Side-chain substitutions in an antibody Fv directed at a nucleotidyltransferase domain

The site on this target, a nucleotidyltransferase domain-containing protein from a Bacteroidota bacterium, mixes acidic, basic and nonpolar side chains across helices, strands and loops. An antibody must cover the nonpolar surface while compensating polar groups for the water they lose. All structures and changes in binding described here come from computation, not experiment.

Target sequence: MISKNQIDRIKQILVKIEKPQMIYLFGSYAYGKPNESSDIDILVINDYNLPRRKRGLQARKELAKLRLPIDIIFYTPDEVNKYNDASLAFITSITQKGRKLYEQPTVE

Starting Fv: VH: EVQLVESGGGLVQPGGSLRLSCAASGFTISKYRMSWVRQAPGKGLEWVSLISRSGYTNYADSVKGRFIISRDNSKNTLYLQMNSLRAEDTAVYYCARTRYSGIMVVWGQGTTVTVSS VL: DIQLTQSPSFLSASVGDRVTITCRASQGINDNLAWYQQKPGKAPKLLIYGASKLRSGVPSRFSGSGSGTEFKLTISSLQPEDFATYYCQQSLITAPWTFGQGTRLEIK

Co-folded model of the target and the binder:
């Protein structure tokens, strides 16, 4: 079972490396019934200009050092907002039902 | 320094058209999501339309098919083309810089549209 | 679409009072709620985002709380400049965004 402190460590690493706009936890760790085989499902939202598969390579390397079962996806705000794409419709539901681990502060 | 200034409001008959402008200063408009929000006299706020950084547009059901949001990056200006205007479109129209989370951090002063015979 | 209902619609209070305005969402929105202040003839001004995060430059007498479907804006010691109309807004990443009907706060 993955602890609250381990999830917070994942969030800290992602904030440092990716400087994201938003991080969501989803799946069983967000919806309350994880087991020993459950992945830690993470959505990172940022202004990426690369294809999805090339995003977050440095963050993935650092997170691999934790030896935790992390499943992480990196999307732009526009991709999340396009609700009529079936895969993006799933991502949109994460932002409605998932647990917000981080939101970039609003600067004056 | 960051500022939005709307213009182009006025009196128009039902069925008519009007184009609103929103001039931005202190930031580059194409780097942000931009919205139009309206407020009918004595009423609350209603989101009208969005243009995203990549040019994706979205509209409230009440204006879909009649209103067109656009921008001219060379003039750093947002537009709202309003067609087939109705009495219920009477409102103060605000442009707003919108965060990815839908919150509206920077607002213009508003421009008034009156649709009346 | 997510409907927001504010209560009360109208509130009369004295300088120095503690006031609370409630916003209720028609479905769960986690902490995706913002509060705005609007004075007559002026544009709305963002006070609070993420249900409880105070925008830089907003006086600390303003606070926000709640998650899920019920949210509150509290002014701990009402000042003369606080007499205005207050709006909640659901701030999910995906449009459309909806506002509460407003709460007008007047001097007693």
């Amino acid at each position: 079972m993955i602890s609250k402190n381990q999830i917070d460590r994942i969030k800290q690493i992602l904030v440092k490396i990716e400087k994201p706009q938003m991080i969501y936890l989803f799946g069983s760790y967000a919806y309350g019934k994880p087991n020993e085989s459950s992945d830690i499902d993470i959505l990172v939202i940022n202004d990426y200009n690369l294809p999805r598969r090339k995003r977050g390579l440095q963050a993935r390397k650092e997170l691999a050092k934790l030896r935790l079962p992390i499943d992480i996806i990196f999307y732009t705000p526009d991709e999340v907002n396009k609700y009529n794409d079936a895969s993006l419709a799933f991502i949109t539901s994460i932002t409605q039902k998932g647990r917000k681990l981080y939101e970039q502060p609003t600067v004056e | 320094e960051v500022q939005l200034v709307e213009s182009g409001g006025g009196l128009v008959q039902p069925g008519g058209s009007l184009r609103l402008s929103c001039a931005a200063s202190g930031f580059t408009i194409s780097k942000y999501r931009m919205s139009w929000v309206r407020q009918a006299p004595g009423k609350g706020l209603e989101w009208v339309s969005l243009i995203s950084r990549s040019g994706y547009t979205n509209y409230a059901d009440s204006v879909k098919g009649r209103f067109i949001i656009s921008r001219d990056n060379s003039k750093n200006t947002l537009y709202l083309q309003m067609n087939s205007l109705r009495a219920e479109d009477t409102a103060v129209y605000y442009c707003a810089r919108t965060r990815y989370s839908g919150i509206m951090v920077v607002w213009g002063q508003g421009t008034t549209v009156t649709v009346s015979s | 679409d997510i409907q927001l209902t504010q209560s009360p619609s109208f509130l009369s209070a004295s300088v120095g009072d503690r006031v609370t305005i409630t916003c209720r969402a028609s479905q769960g929105i986690n902490d995706n709620l913002a509060w705005y202040q609007q004075k007559p003839g002026k544009a709305p001004k963002l006070l609070i985002y993420g249900a409880s995060k105070l925008r830089s430059g907003v006086p600390s007498r303003f606070s926000g709380s709640g998650s899920g479907t019920e949210f509150k804006l509290t002014i701990s010691s009402l000042q003369p400049e606080d007499f205005a109309t207050y709006y909640c807004q659901q701030s999910l990443i995906t449009a459309p965004w909806t506002f509460g009907q407003g709460t007008r706060l007047e001097i007693k």

Numbering is sequential along each chain. Each step tests one substitution on the incumbent, the best design so far.

The first step is heavy-chain R99Y in CDR-H3, where the arginine hydrogen-bonds to the side chain and backbone of target Q104 and rests against T106. Computed binding goes down sharply. No reliable complex emerges, suggesting that a rigid ring cannot replace arginine's reach and hydrogen-bond donors along this loop.

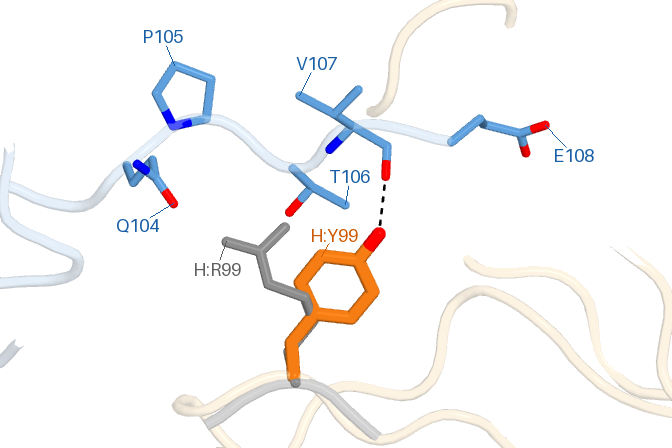
Heavy-chain R99Y beside target Q104 to E108, with the old side chain gray, the new one orange and target residues blue. Here and below, any dashes link polar atoms that lie close in one sampled model; the text counts only contacts that most of the models share.

Next, heavy-chain Y100F removes the hydroxyl from a CDR-H3 tyrosine that lies against target Q21, M22 and P77 and hydrogen-bonds to the Q21 backbone. The variant ranks worse. Its placement on the target is uncertain, so the lost hydrogen bond is only a possible cause in this background.

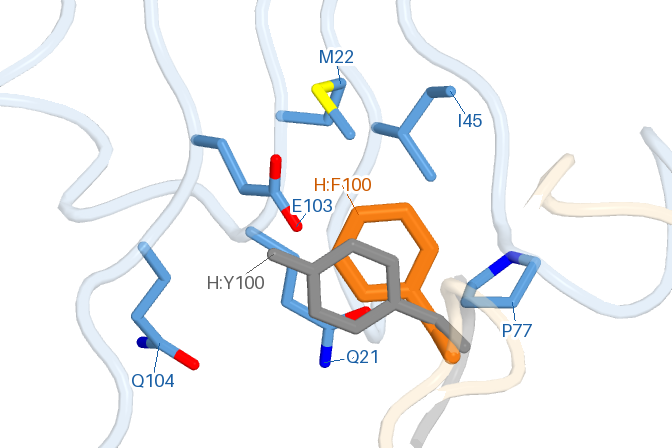
Heavy-chain Y100F with target Q21, M22, P77 and E103.

Heavy-chain V105L lengthens a CDR-H3 residue that touches target T106. It is predicted to diminish binding greatly. The complex cannot be modelled with confidence; perhaps the space accommodates a compact valine but not the longer leucine.

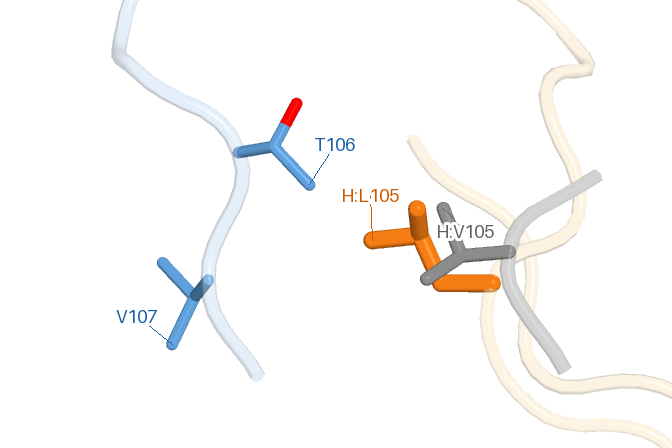
Heavy-chain V105L with target T106 and V107.

In CDR-L1, light-chain N32D puts a negative charge on a residue that hydrogen-bonds to target K100. Computed binding goes up, and the variant becomes the incumbent. The aspartate forms a salt bridge with K100 at nearly unchanged size. This probably outweighs the repulsion from target E103, now close to both light-chain D31 and D32.

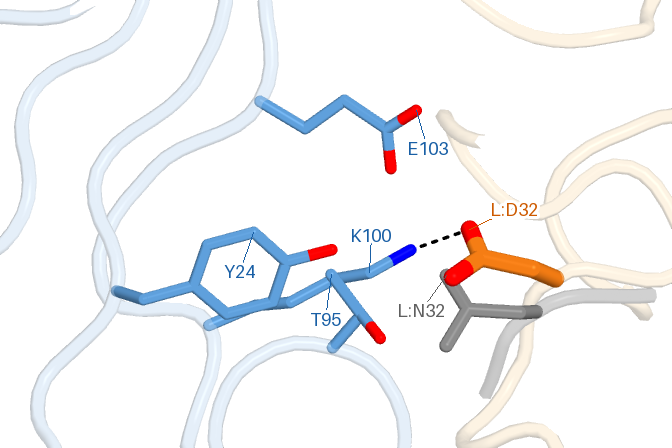
Light-chain N32D with target K100 and E103.

Light-chain N30S shortens a nearby residue that hydrogen-bonds to the backbone of target G98. The result is inferior by the score. Serine loses that bond and only grazes target K100, so it is probably too short to reach the backbone as the amide does.

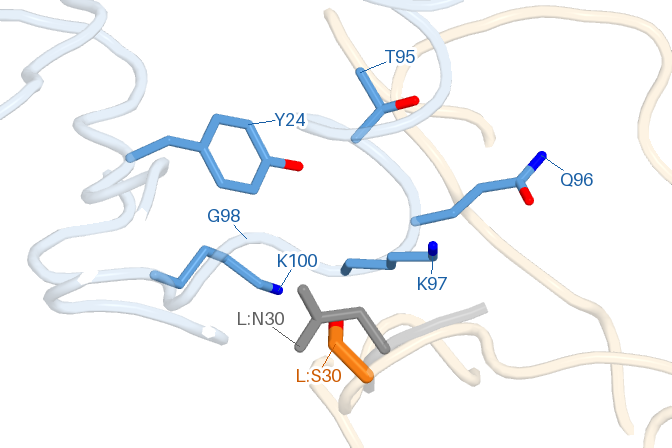
Light-chain N30S with target T95 to G98 and K100.

The next step, light-chain A95L, enlarges a CDR-L3 residue whose backbone hydrogen-bonds to target N81. This is predicted to boost binding and is carried forward. Leucine keeps the bond and adds side-chain packing on N81, while heavy-chain Y56 gains a bond to the N81 backbone. Better coverage of this helix plausibly offsets the contacts that neighboring light-chain T94 gives up.

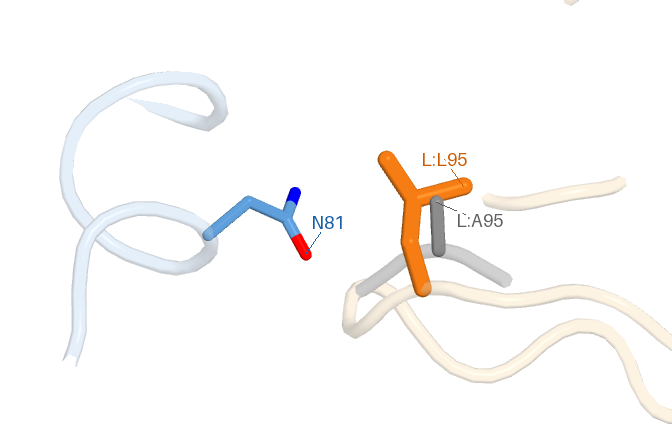
Light-chain A95L with target N81.

Light-chain L92H, also in CDR-L3, replaces a leucine that sits against target T95. It ranks far worse. No dependable binding geometry is found, but a polar, flat imidazole may be a poor substitute for aliphatic packing at this helix.

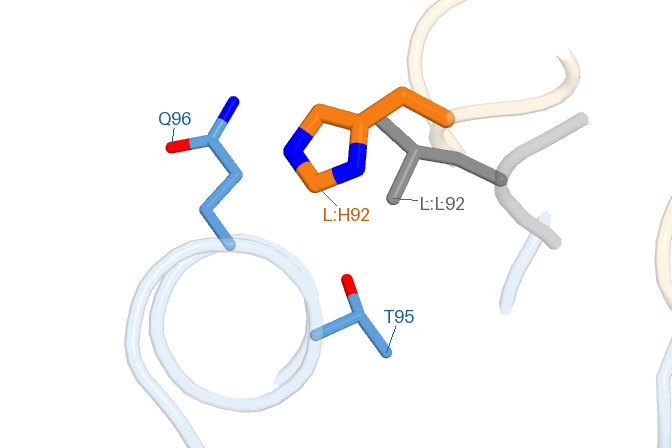
Light-chain L92H with target T95 and Q96.

Heavy-chain Y100F now returns on an incumbent carrying light-chain D32 and L95. Here the tyrosine has its earlier contacts and also hydrogen-bonds to target E103. This time the variant is superior by the score and is retained. Phenylalanine gives up the hydrogen bonds but still covers target Q21, M22 and P77, suggesting that the ring suffices in this setting. The contacts do not explain the reversal, which shows that a substitution's predicted effect can depend on its background.

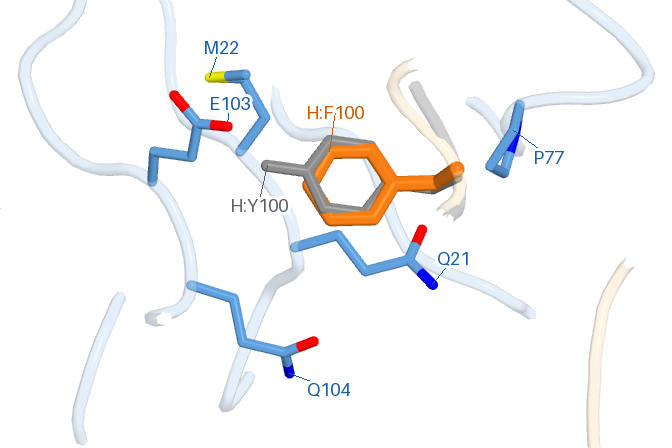
Heavy-chain Y100F with target Q21, M22, P77 and E103.

Light-chain Y49P changes a framework residue whose ring lies against target T106. The substitution is predicted to be deleterious. Proline makes no lasting contact, and heavy-chain R99 loses its bond to the backbone of target P105. The tyrosine may help position this target loop, although proline could also distort the framework.

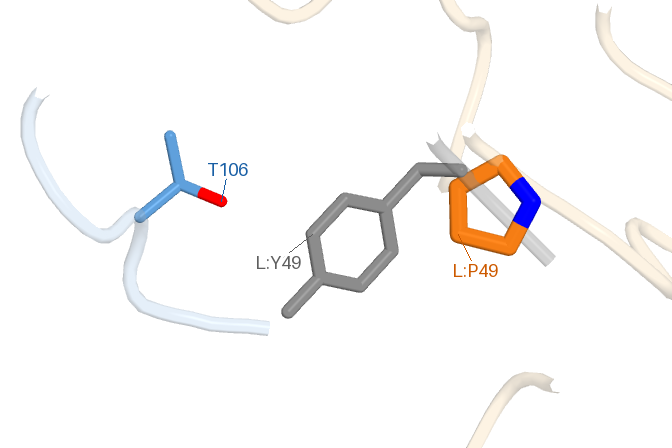
Light-chain Y49P with target T106.

In CDR-H2, heavy-chain Y56V replaces a ring that spans target D78 and K82. Computed binding goes down. Valine touches D78 but no longer reaches K82, and the salt bridge from heavy-chain R33 to D78 disappears. A broad side chain seems better suited to this helical surface.

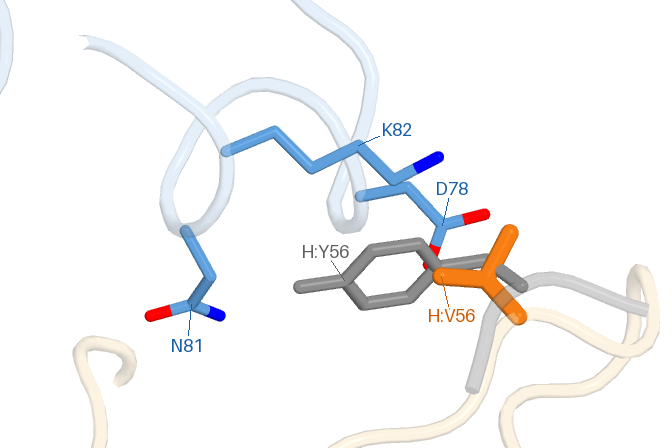
Heavy-chain Y56V with target D78, N81 and K82.

Light-chain R55Y exchanges a CDR-L2 arginine that, in the incumbent, only brushes target E108. The variant ranks worse. Tyrosine finds no stable partner on the target. Even a loosely placed positive charge may be useful near this terminal glutamate.

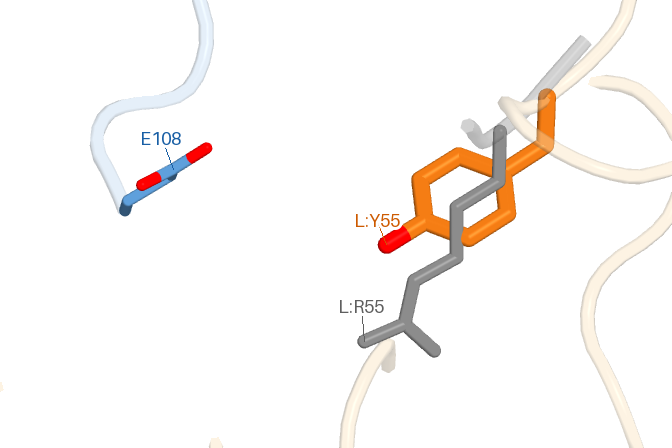
Light-chain R55Y with target E108.

Light-chain R55T tests a small polar residue in place of the same arginine beside target E108. It is predicted to diminish binding. Threonine also stays out of contact, and the shared result for a large and a small replacement points toward charge. Both variants also lose the heavy-chain R33 bridge to target D78, however, so the cause may not be purely local.

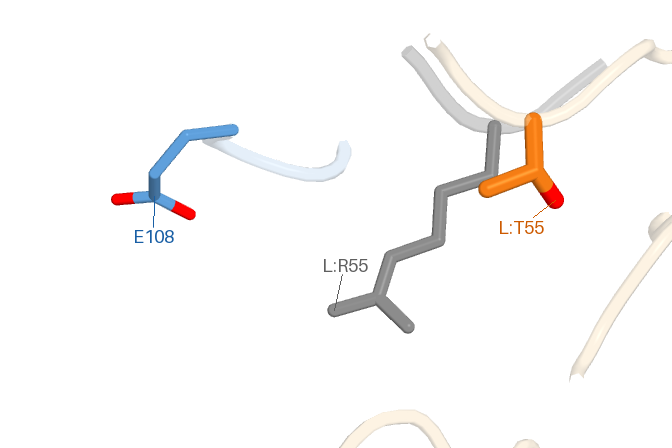
Light-chain R55T with target E108.

Heavy-chain S52L replaces a CDR-H2 serine that hydrogen-bonds to target D78. Computed binding falls steeply. Leucine presses against target P77 and D78, while heavy-chain R33 loses its salt bridge and heavy-chain R99 its backbone bonds. The likely problem is nonpolar bulk crowding a carboxylate while removing its hydrogen-bond partner.

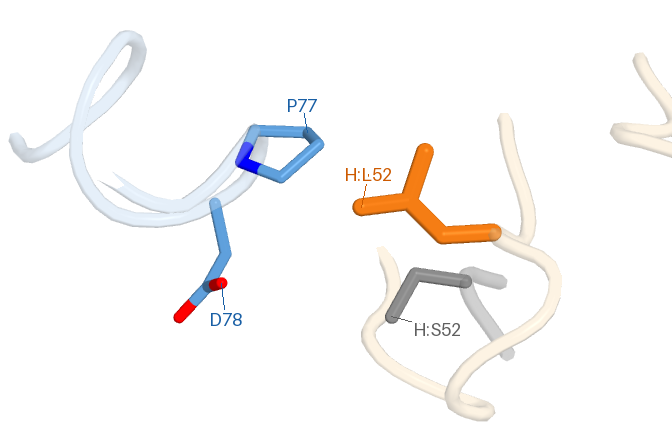
Heavy-chain S52L with target P77 and D78.

Heavy-chain F100L puts an aliphatic side chain in place of the ring covering target Q21, M22 and P77. The design is inferior by the score. Leucine keeps M22 and P77 but misses Q21, and heavy-chain R99 loses its bonds to the target backbone. Hydrophobicity alone appears insufficient without the breadth of a ring.

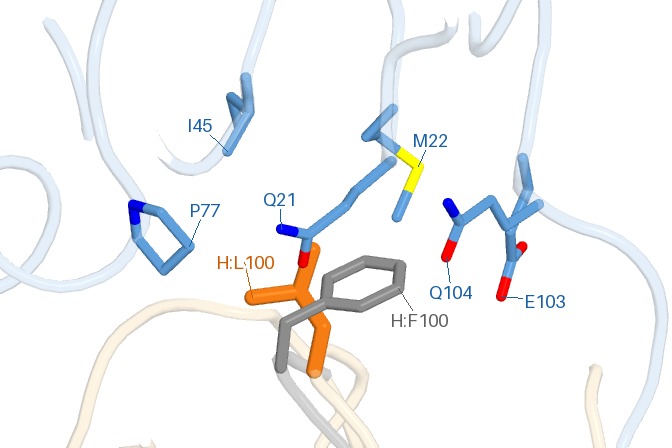
Heavy-chain F100L with target Q21, M22 and P77.

Light-chain D32Q neutralizes and lengthens the aspartate that pairs with target K100 and lies near E103. This is predicted to be strongly deleterious. Glutamine merely rests against K100, and relief from the E103 repulsion does not compensate. Together with the earlier asparagine, it suggests that this position benefits from a short, negatively charged side chain.

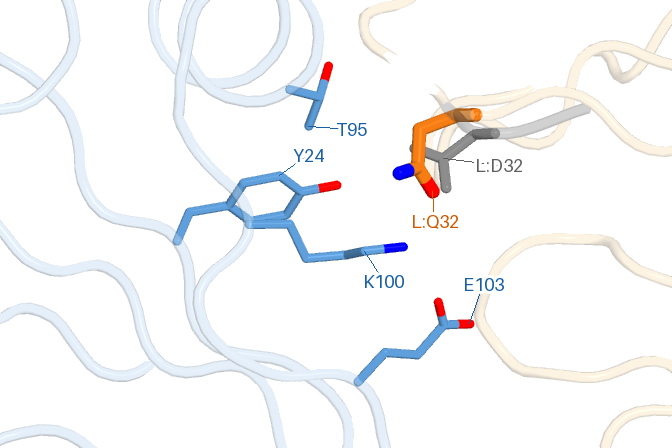
Light-chain D32Q with target K100 and E103.

Light-chain N30E introduces an acid where asparagine now hydrogen-bonds to the backbone of target T95 and G98. The variant ranks much worse. It yields no trustworthy model of the complex. Glutamate cannot donate to backbone carbonyls and adds a charge beside light-chain D31 and D32, either of which could be responsible.

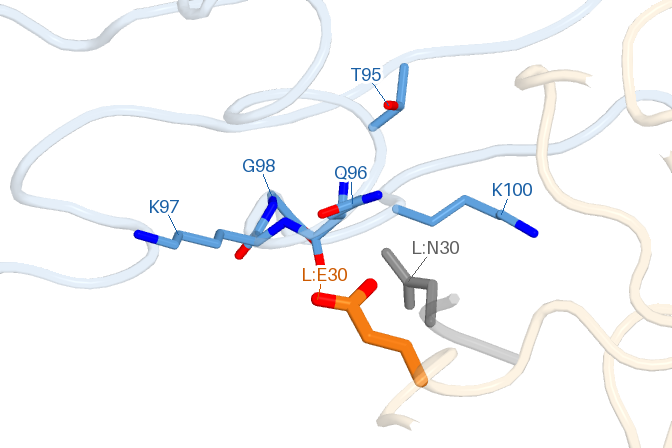
Light-chain N30E with target T95 to G98 and K100.

Light-chain L95Y enlarges the residue that packs against target N81 and bonds to it through the backbone. Computed binding goes down. Tyrosine makes the same contacts, so these do not account for the decline. With alanine also ranking below leucine, an intermediate aliphatic size may fit best.

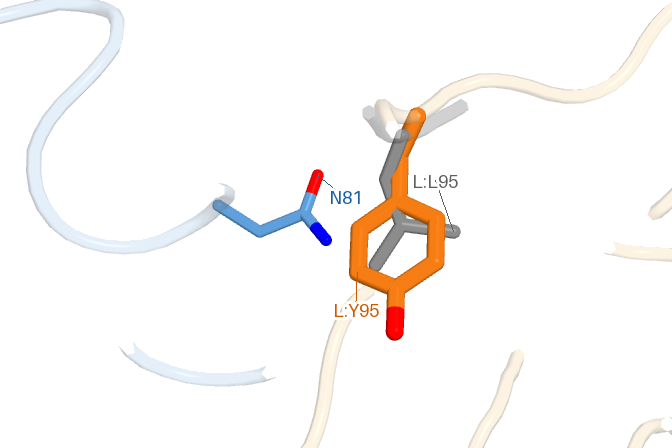
Light-chain L95Y with target N81.

Heavy-chain S101T adds a methyl group to a CDR-H3 serine in marginal contact with target E103. It is predicted to be beneficial and becomes the incumbent. Threonine only skims target M22 and E103, while light-chain I93 gains packing on target P77. Such sparse contact leaves the reason unclear, though the branched side chain may steady the loop.

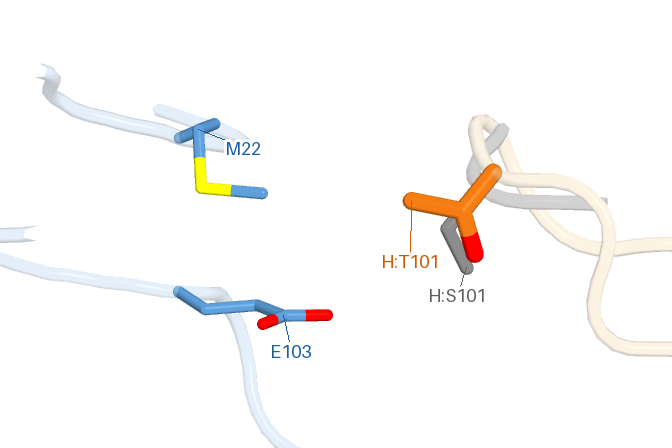
Heavy-chain S101T with target M22 and E103.

The best design overall combines light-chain N32D and A95L with heavy-chain Y100F and S101T. It ranks far better than the starting Fv, and its interface is predicted with confidence.

Final Fv: VH: EVQLVESGGGLVQPGGSLRLSCAASGFTISKYRMSWVRQAPGKGLEWVSLISRSGYTNYADSVKGRFIISRDNSKNTLYLQMNSLRAEDTAVYYCARTRFTGIMVVWGQGTTVTVSS VL: DIQLTQSPSFLSASVGDRVTITCRASQGINDDLAWYQQKPGKAPKLLIYGASKLRSGVPSRFSGSGSGTEFKLTISSLQPEDFATYYCQQSLITLPWTFGQGTRLEIK

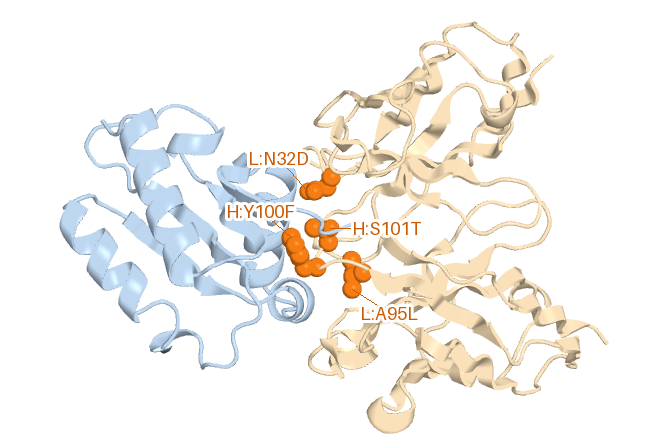
The final complex, with the target pale blue, the Fv pale orange and side chains that differ from the start as orange spheres.

The predictions favor a binder that answers the target's charges locally. Target K100 pairs with light-chain D31 and D32, and the short acid at position 32 is preferred despite nearby E103. Target D78 is met by heavy-chain R33 and the small hydroxyl side chains of S52 and S54, and target D47 by heavy-chain R53. Arginine is favored at heavy-chain 99, along target E103 to T106, and at light-chain 55, near E108. Light-chain N30 supplies an amide for the target backbone around T95 to G98.

For packing, the models favor an aromatic ring at heavy-chain 100 over target Q21, M22 and P77, with phenylalanine preferred once light-chain D32 and L95 are present, and threonine beside it at 101. They also favor tyrosines at heavy-chain 56 and light-chain 49, leucines at light-chain 92 and 95, and a compact valine at heavy-chain 105. Light-chain I93, never varied, covers target I45, P77 and V80. The changes to avoid, by these predictions, are nonpolar bulk at heavy-chain 52, extra length at heavy-chain 105, rings at light-chain 92 or 95, loss of the favored charges, and serine or glutamate in place of the amide at light-chain 30.